# Reshaping a nanobody against a PCRF domain-containing protein

The target is a PCRF domain-containing protein, or possibly one domain of it: MVVTVDDIKAFEKLKLISQIAPVKERISSFERKHGCRLKAFEERLKQLPEDFERWDDFIEWKAYADSLKDLESRLKKIEDATDFRIAPG

The starting binder is a nanobody: EVQLVESGGGLVQPGGSLRLSCAASGVTTDILAAGWFRQAPGKGREFVATHRTLGGRARTNYADSVKGRFTISRDNAGNSVYLQMNSLRAEDTAVYYCLFLPYDPDDPDSLVNYWGQGTQVTVSS

Computed backbone of the complex, before any changes:
Amino acid sequence: MVVTVDDIKAFEKLKLISQIAPVKERISSFERKHGCRLKAFEERLKQLPEDFERWDDFIEWKAYADSLKDLESRLKKIEDATDFRIAPG
Amino acid sequence: EVQLVESGGGLVQPGGSLRLSCAASGVTTDILAAGWFRQAPGKGREFVATHRTLGGRARTNYADSVKGRFTISRDNAGNSVYLQMNSLRAEDTAVYYCLFLPYDPDDPDSLVNYWGQGTQVTVSS
Repeated sequence: MVVTVDDIKAFEKLKLISQIAPVKERISSFERKHGCRLKAFEERLKQLPEDFERWDDFIEWKAYADSLKDLESRLKKIEDATDFRIAPG
Repeated sequence: EVQLVESGGGLVQPGGSLRLSCAASGVTTDILAAGWFRQAPGKGREFVATHRTLGGRARTNYADSVKGRFTISRDNAGNSVYLQMNSLRAEDTAVYYCLFLPYDPDDPDSLVNYWGQGTQVTVSS
């Protein structure tokens, strides 16, 4: 059976999607807890007195947001690719 | 430019210990937080531990799955962060990534995470 470019793209997409789902769930849990999106939370955090839990949550939430941005960028690159050097032509 | 170098990963038996290190260079502001995330095969990157210093007070925070087994610490200069991992289990197998979050209150745009390239930890018989 010949492995095609489309087969490799589908496998890589499934891998990224499986990595994205738990990261999105973690971000959604922060959004539900604080009632806002990260950008709004960051702005409130800078204006409020220091609260240990809010800063702990911000640090974790921001790290997950970074991870999601990276994963989505990689997914988009795979979706936009017209050639794939690993697969036989 | 900010550079992070992780070390200390490796192969260890269940119940064993490892100590991860991550050294930052090129950081010109105070470091608000440093920490560790990990990514197991086929899973998303997940939180492990953070050490935060703000207003002269230090705090640590741990994922429930590692509490009591892992300890995060920083050196006095704050440019290095460590993760002591004890009582390791097969489910701790992952690539471990350090992160640093510098912060300059005079530059609000300074809140940018820097990530290491990762170090592999494998817990296997």

The site is mostly helical. Target residues F52, W55, F58, I59, A63 and Y64 offer a hydrophobic surface, mixed with the acidic E42, E50, D56 and D66 and the basic K46 and K62. The nanobody meets it with all three CDR loops and part of its framework.

Every structure and binding outcome here comes from computation, with no experiment behind it. Numbering runs sequentially along each chain, without an antibody scheme, and residues belong to the binder unless marked as the target's.

1. The first variant is T50A/R57M/N113F. In CDR2, T50 grazes target I59 and R57 rests on target F52, while N113 in CDR3 hydrogen-bonds to target D66. On this prediction, the mutations would make binding weaker, so the starting design remains the current lead. A50 and M57 keep the old contacts, but F113 lies against target I59 and K62. Losing the hydrogen bond may contribute, though no mutation is isolated.

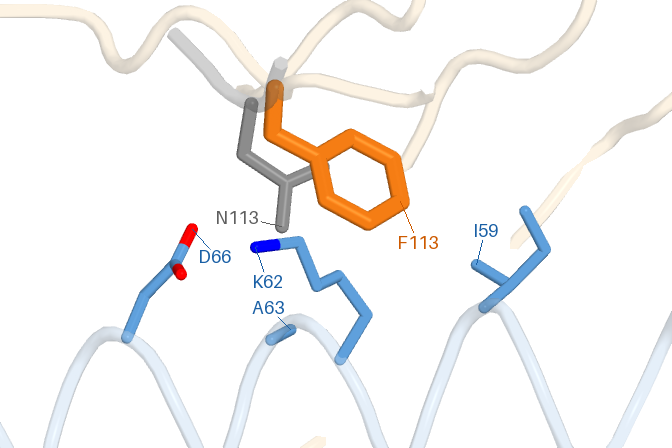
N113F, with the old side chain in gray, the new one in orange, and target I59, K62, A63 and D66 in blue. Only one of the repeated predictions is pictured each time, with dashes for its possible hydrogen bonds; the text goes by what most predictions agree on, which may be fewer bonds.

2. L32V/R59H changes a CDR1 leucine touching target W55 and a CDR2 arginine that meets target F52 and forms a salt bridge with target D56. Predicted recognition of the target improves, and both mutations carry forward. V32 has no steady contact, while H59 keeps both partners, with a hydrogen bond replacing the salt bridge. These contacts do not readily explain the gain.

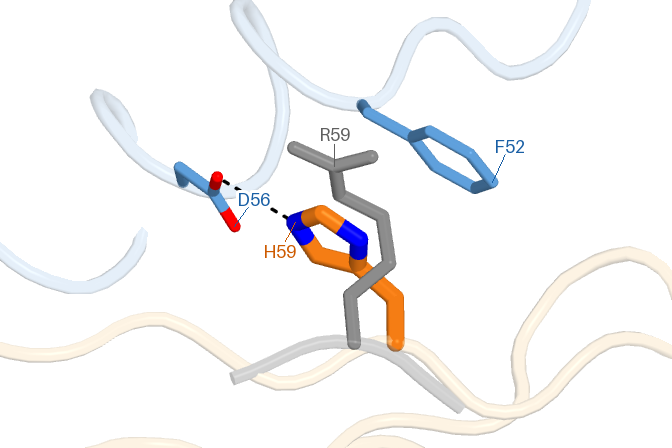
R59H beside target F52 and D56.

3. In L54K/N113Y, the old CDR2 leucine touches target E50, and the asparagine touches target K62 and hydrogen-bonds to target D66. Against the current lead, the variant is expected to bind far more weakly. Both new residues keep those contacts, but A33 loses target I59 and framework F37 loses target Y64. Accommodating the bulky tyrosine may disturb packing elsewhere.

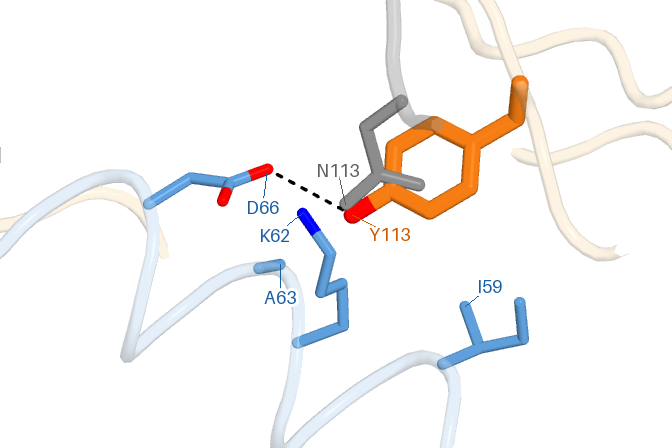
N113Y among target I59, K62, A63 and D66.

4. A33S/L101N/N113R alters A33, which sits on target I59, along with L101 in CDR3, which brushes the hydrophobic surface, and N113, next to target K62 and D66. In terms of predicted binding, this is a large step backward. No reliable pose emerges, so there are no new contacts to read. Polar groups facing a greasy patch, or an arginine near a lysine, could be responsible.

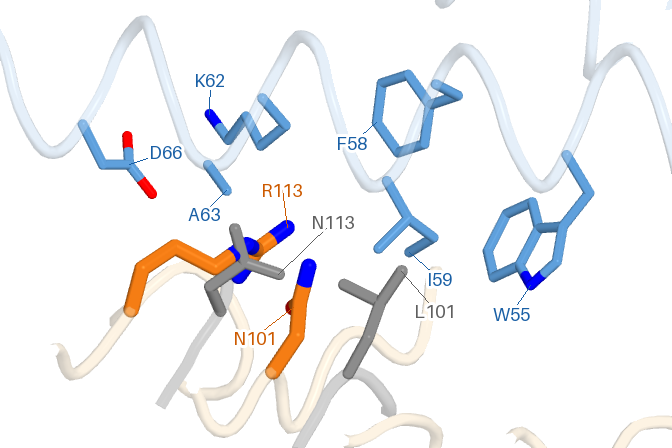
N113R and L101N with target W55, F58, I59, K62 and D66.

5. T29G/G55P/L101W changes three loosely engaged positions: T29 in CDR1 has no steady contact, G55 in CDR2 skims target E50, and L101 skims target W55, F58, I59 and K62. Computed binding is about the same, and the lead stays. G29 and P55 hold no steady contact, while W101 settles against target F58, I59 and K62. Lost backbone hydrogen bonds from P108 and L111 may offset that packing.

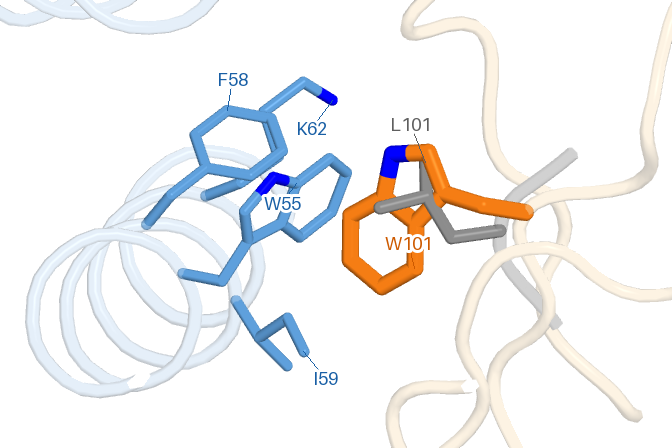
L101W against target W55, F58, I59 and K62.

6. Next is A34S/L111T/N113P. A34 in CDR1 has no steady contact, L111 in CDR3 lies against target E42, W55 and F58, and N113 hydrogen-bonds to target D66. Modelled recognition is improved, making this the current lead. S34 stays off the target, T111 meets target F58 and K62, and P113 rests on target K62 and D66. V32 also picks up target W55. Proline may stiffen CDR3 in a useful shape, although this variant alone cannot assign credit.

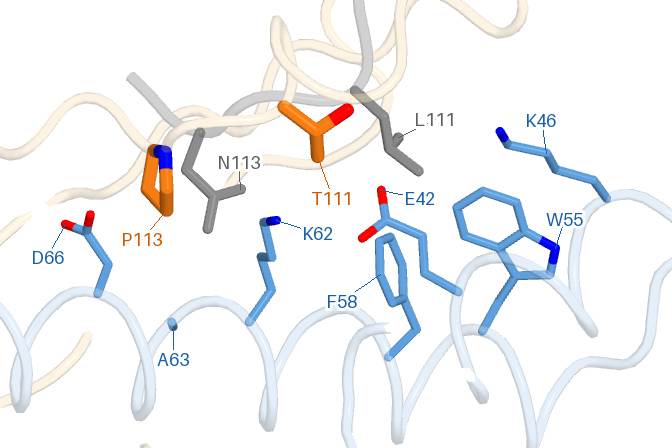
L111T and N113P near target E42, W55, F58, K62 and D66.

7. R52Q/T111G replaces a CDR2 arginine lying on target W55 and the threonine touching target F58 and K62. The variant is predicted to bind more weakly than the current lead. Q52 reaches target F52 and I59 and hydrogen-bonds to target D56, while G111 only grazes target K62. Either the lost positive charge near acidic residues or the lost threonine packing could account for it.

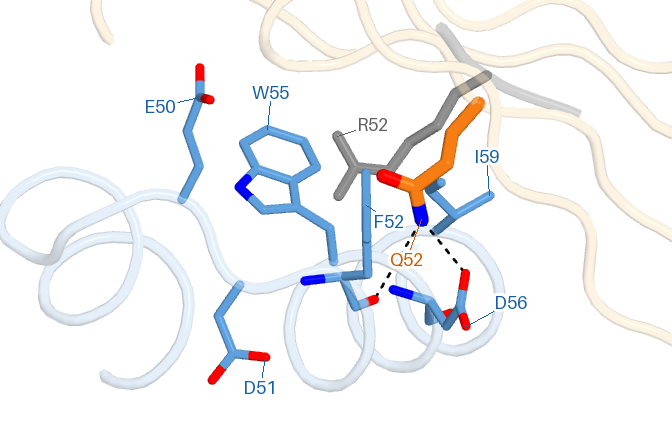
R52Q among target E50, F52, W55, D56 and I59.

8. V32M/P105V/T111S involves V32 on target W55, P105 in CDR3 with no steady partner, and T111 on target F58 and K62. For computed binding, it is neither a clear gain nor a loss, and is set aside. M32 spreads across target W55, F58 and I59, and V105 reaches target K46. S111 keeps only a backbone hydrogen bond to target K62, so gains and losses may cancel.

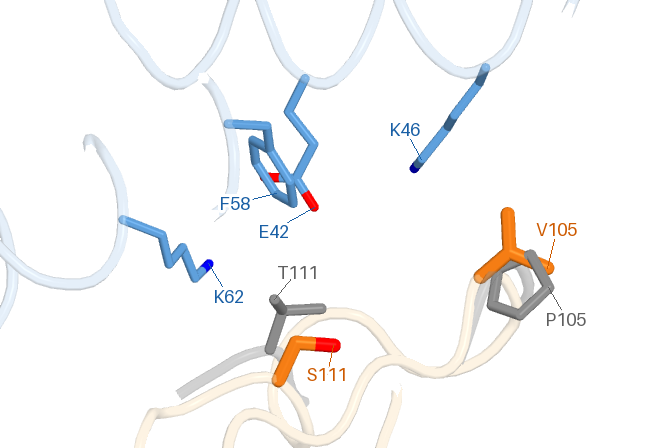
T111S and P105V with target E42, K46, F58 and K62.

9. R52I changes only the arginine resting on target W55. On this prediction, it would make binding much weaker. I52 touches target F52, W55 and D56, but the pose shifts and T111 loses its packing against target K62. A branched hydrocarbon probably makes a poor neighbor for the target's D56, however many residues it touches.

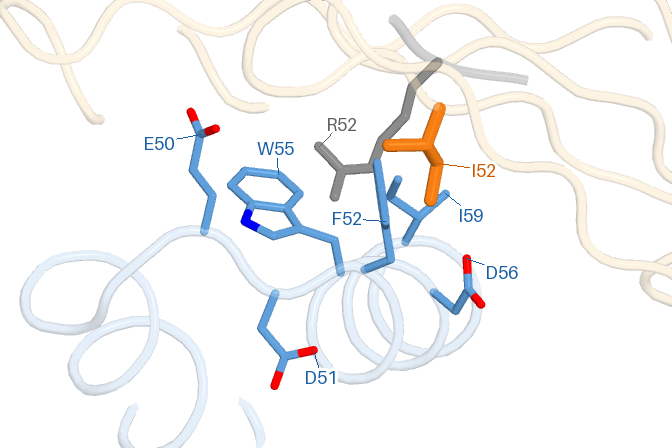
R52I among target E50, F52, W55 and D56.

10. L54K/V112N replaces the leucine on target E50 and F52 and a CDR3 valine just reaching target D66. Predicted recognition roughly equals that of the current lead, which stays. K54 touches target E50 without forming a salt bridge, and N112 brushes target K62. Lysine seems tolerable here, which points toward N113Y as the problem in variant 3.

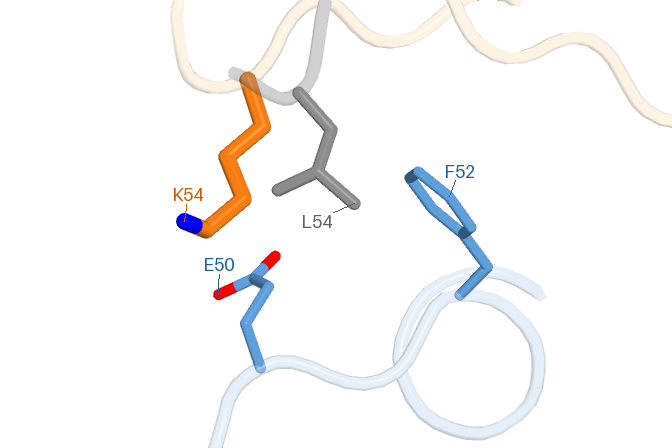
L54K beside target E50 and F52.

11. H59R/T111L/P113N restores three starting residues. In the lead, H59 meets target F52 and D56, T111 meets target F58 and K62, and P113 meets target K62 and D66. The variant is expected to bind far more weakly. R59 regains its salt bridge and N113 its hydrogen bond, yet V32, T50 and L99 lose their packing on target W55, I59 and A63, respectively. The polar links apparently cannot compensate for looser hydrophobic contact.

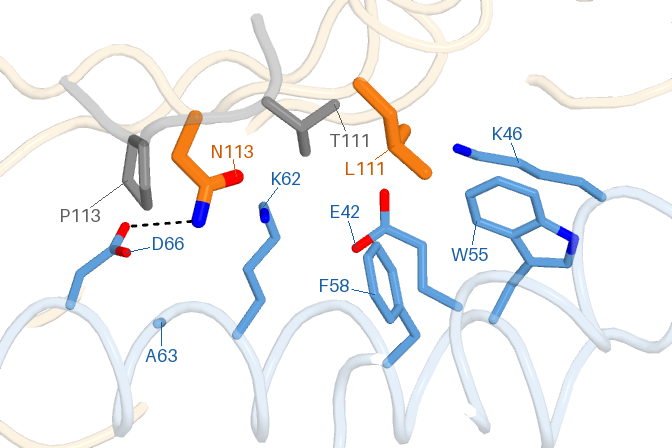
T111L and P113N near target E42, W55, F58, K62 and D66.

12. In L54G/Y103D/P113Y, the old leucine lies on target E50 and F52, the CDR3 tyrosine grazes target K46, and the proline sits against target K62 and D66. In modelled binding, this is a large step backward. Y113 adds contact with target A63 and a hydrogen bond to the backbone of target I59, while G54 and D103 offer little. Losing proline's rigidity, the leucine's packing or both may outweigh those additions.

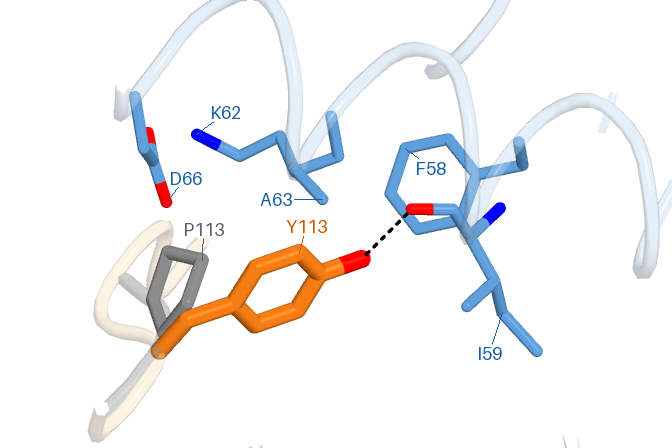
P113Y among target I59, K62, A63 and D66.

13. P113N on its own swaps the proline on target K62 and D66 for the original asparagine. The prediction is much weaker binding. N113 only brushes target K62, A63 and D66, and L99 loses target A63. This isolates proline as important to the current lead, plausibly because its ring both fits against the helix and restrains the CDR3 backbone.

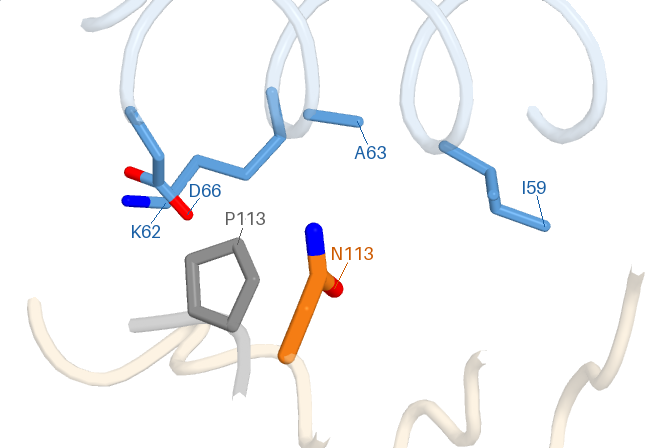
P113N with target I59, K62, A63 and D66.

14. L54V/H59R/T111Y changes L54 on target E50 and F52, H59 on target F52 and D56, and T111 on target F58 and K62. Computed recognition is about equal, so the lead is unchanged. V54 keeps target F52, R59 forms a salt bridge with target D56, and Y111 covers target W55, F58 and K62. With P113 present, positions 59 and 111 appear to have some latitude.

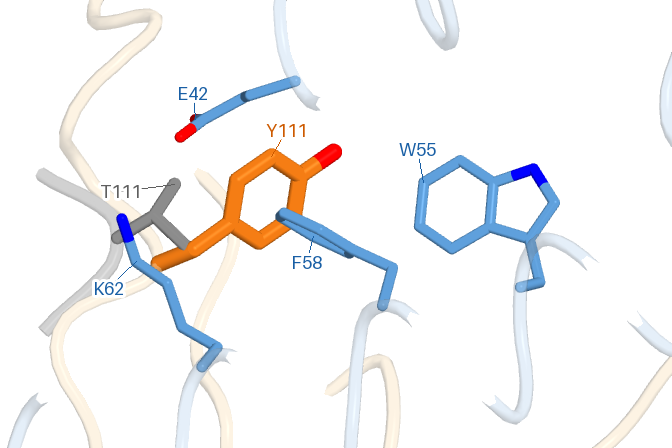
T111Y beside target E42, W55, F58 and K62.

15. L101F/P113G replaces the leucine now resting on target I59 and the proline against target K62 and D66. Compared with the current lead, the variant is predicted to bind far more weakly. F101 touches target F58 and I59, but G113 has no steady contact, and framework F37 and F47 both lose their packing on target Y64. Flexible glycine is the likelier culprit, given variant 13.

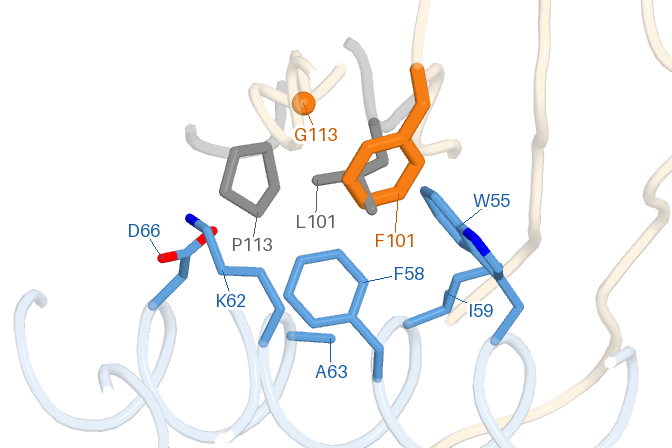
L101F and P113G with target F58, I59, K62 and D66.

16. P105Q changes a CDR3 proline with no lasting contact with the target. In terms of predicted binding, it is neither a gain nor a loss, and is not kept. Q105 finds no partner either. Unlike P113, this proline appears dispensable, probably because it lies outside the core of the interface.

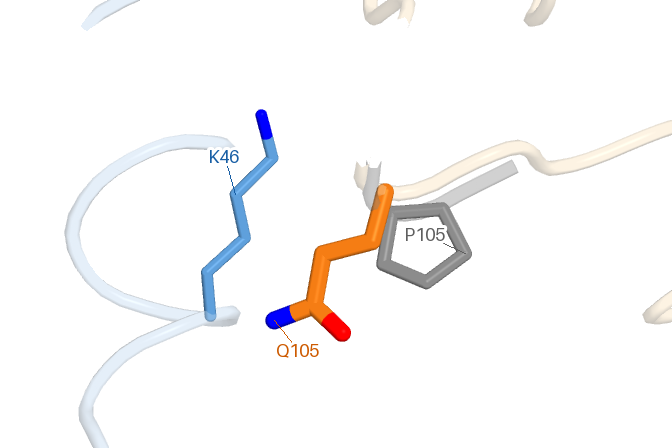
P105Q near target K46.

17. L101W, this time alone, enlarges the residue lying on target I59. On this prediction, it would make binding stronger, and the variant becomes the current lead. W101 presses against target I59 and A63 and hydrogen-bonds to the backbone of target I59, while P113 gains target A63. Tryptophan offers both a broad surface and a hydrogen-bond donor, which likely suits this helix. That bond is absent in variant 5, where different surrounding residues may seat the ring differently.

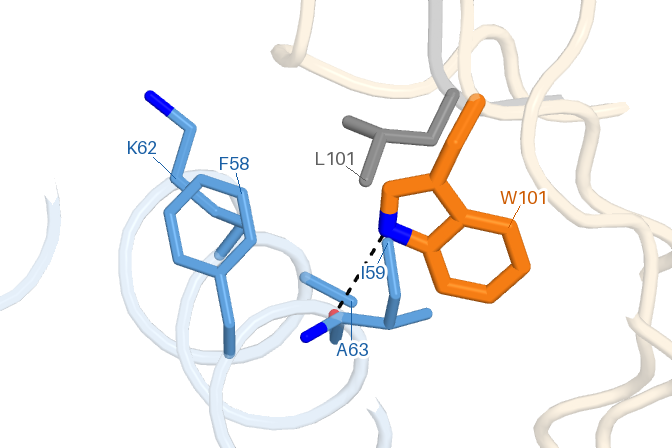
L101W against target F58, I59, K62 and A63.

18. L54T puts a small polar residue in place of the leucine on target E50 and F52. Modelled recognition about matches that of the current lead, which keeps its leucine. T54 still touches target F52 and now hydrogen-bonds to target E50. That bond may be worth little more than the ones to water it replaces.

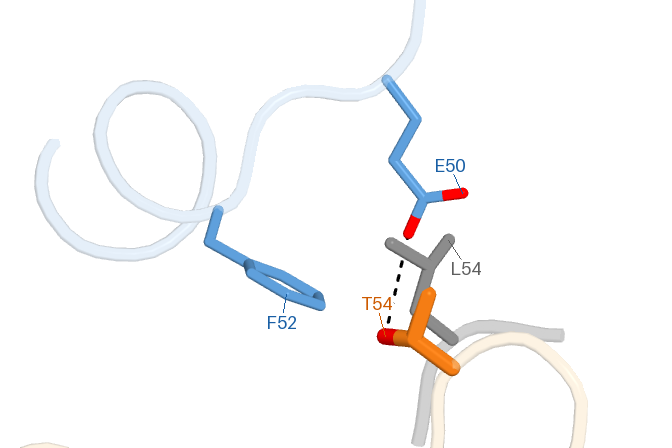
L54T beside target E50 and F52.

19. R52I/H59F changes two CDR2 residues. In the current lead, R52 forms salt bridges with target E50 and D56, hydrogen-bonds to the backbone of target F52 and lies on target W55. H59 touches target F52 and hydrogen-bonds to target D56. The variant is expected to bind far more weakly, and no dependable pose is found. Neither new side chain can supply those polar links, a likely cause that agrees with variant 9.

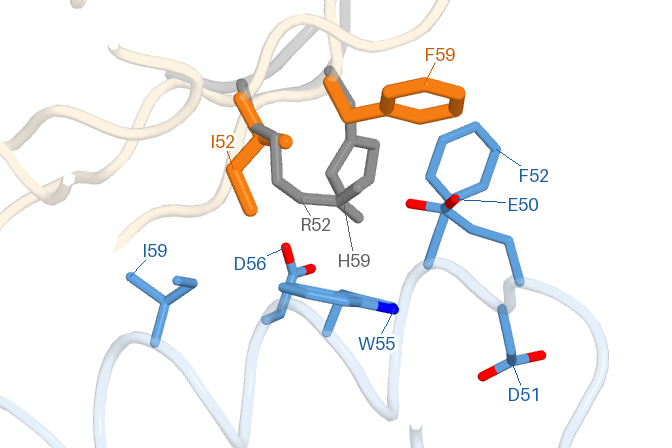
R52I and H59F laid onto the earlier design's pose, with target E50, F52, W55 and D56.

The best design overall is variant 17, which carries L32V/A34S/R59H/L101W/L111T/N113P. It has a confidently modelled interface and is predicted to bind far better than the start.

Its sequence is: EVQLVESGGGLVQPGGSLRLSCAASGVTTDIVASGWFRQAPGKGREFVATHRTLGGRAHTNYADSVKGRFTISRDNAGNSVYLQMNSLRAEDTAVYYCLFWPYDPDDPDSTVPYWGQGTQVTVSS

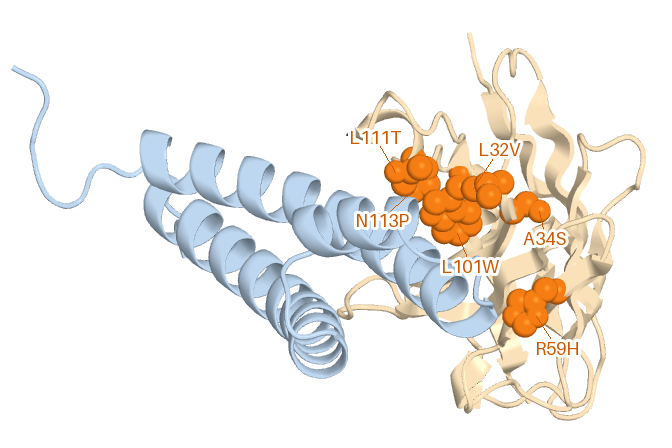
The whole final complex, with the target in pale blue, the binder in pale orange and side chains that differ from the start as orange spheres.

The predictions favor a binder that fits closely along the target's hydrophobic helix face. In CDR3, that means proline at 113 and, alongside it, tryptophan at 101 against target I59 and A63, each supported by a single mutation. Framework F37, F47 and W115 cover the area around target A63 and Y64, though no variant tests them. In CDR2, the predictions favor arginine at 52, which can lie on target W55 while pairing with target E50 and D56. Position 59 accepts histidine or arginine as another partner for target D56.

There is more freedom at 54 and 105, and serine or tyrosine at 111 appears in variants that match the threonine lead. The changes to avoid are a hydrophobic replacement such as isoleucine for R52 and any of the tested replacements for P113. A small polar residue at 101 and glycine at 111 are also suspect, though neither is tested alone. Extra contacts at one position seem to bring little predicted benefit when the surrounding packing loosens.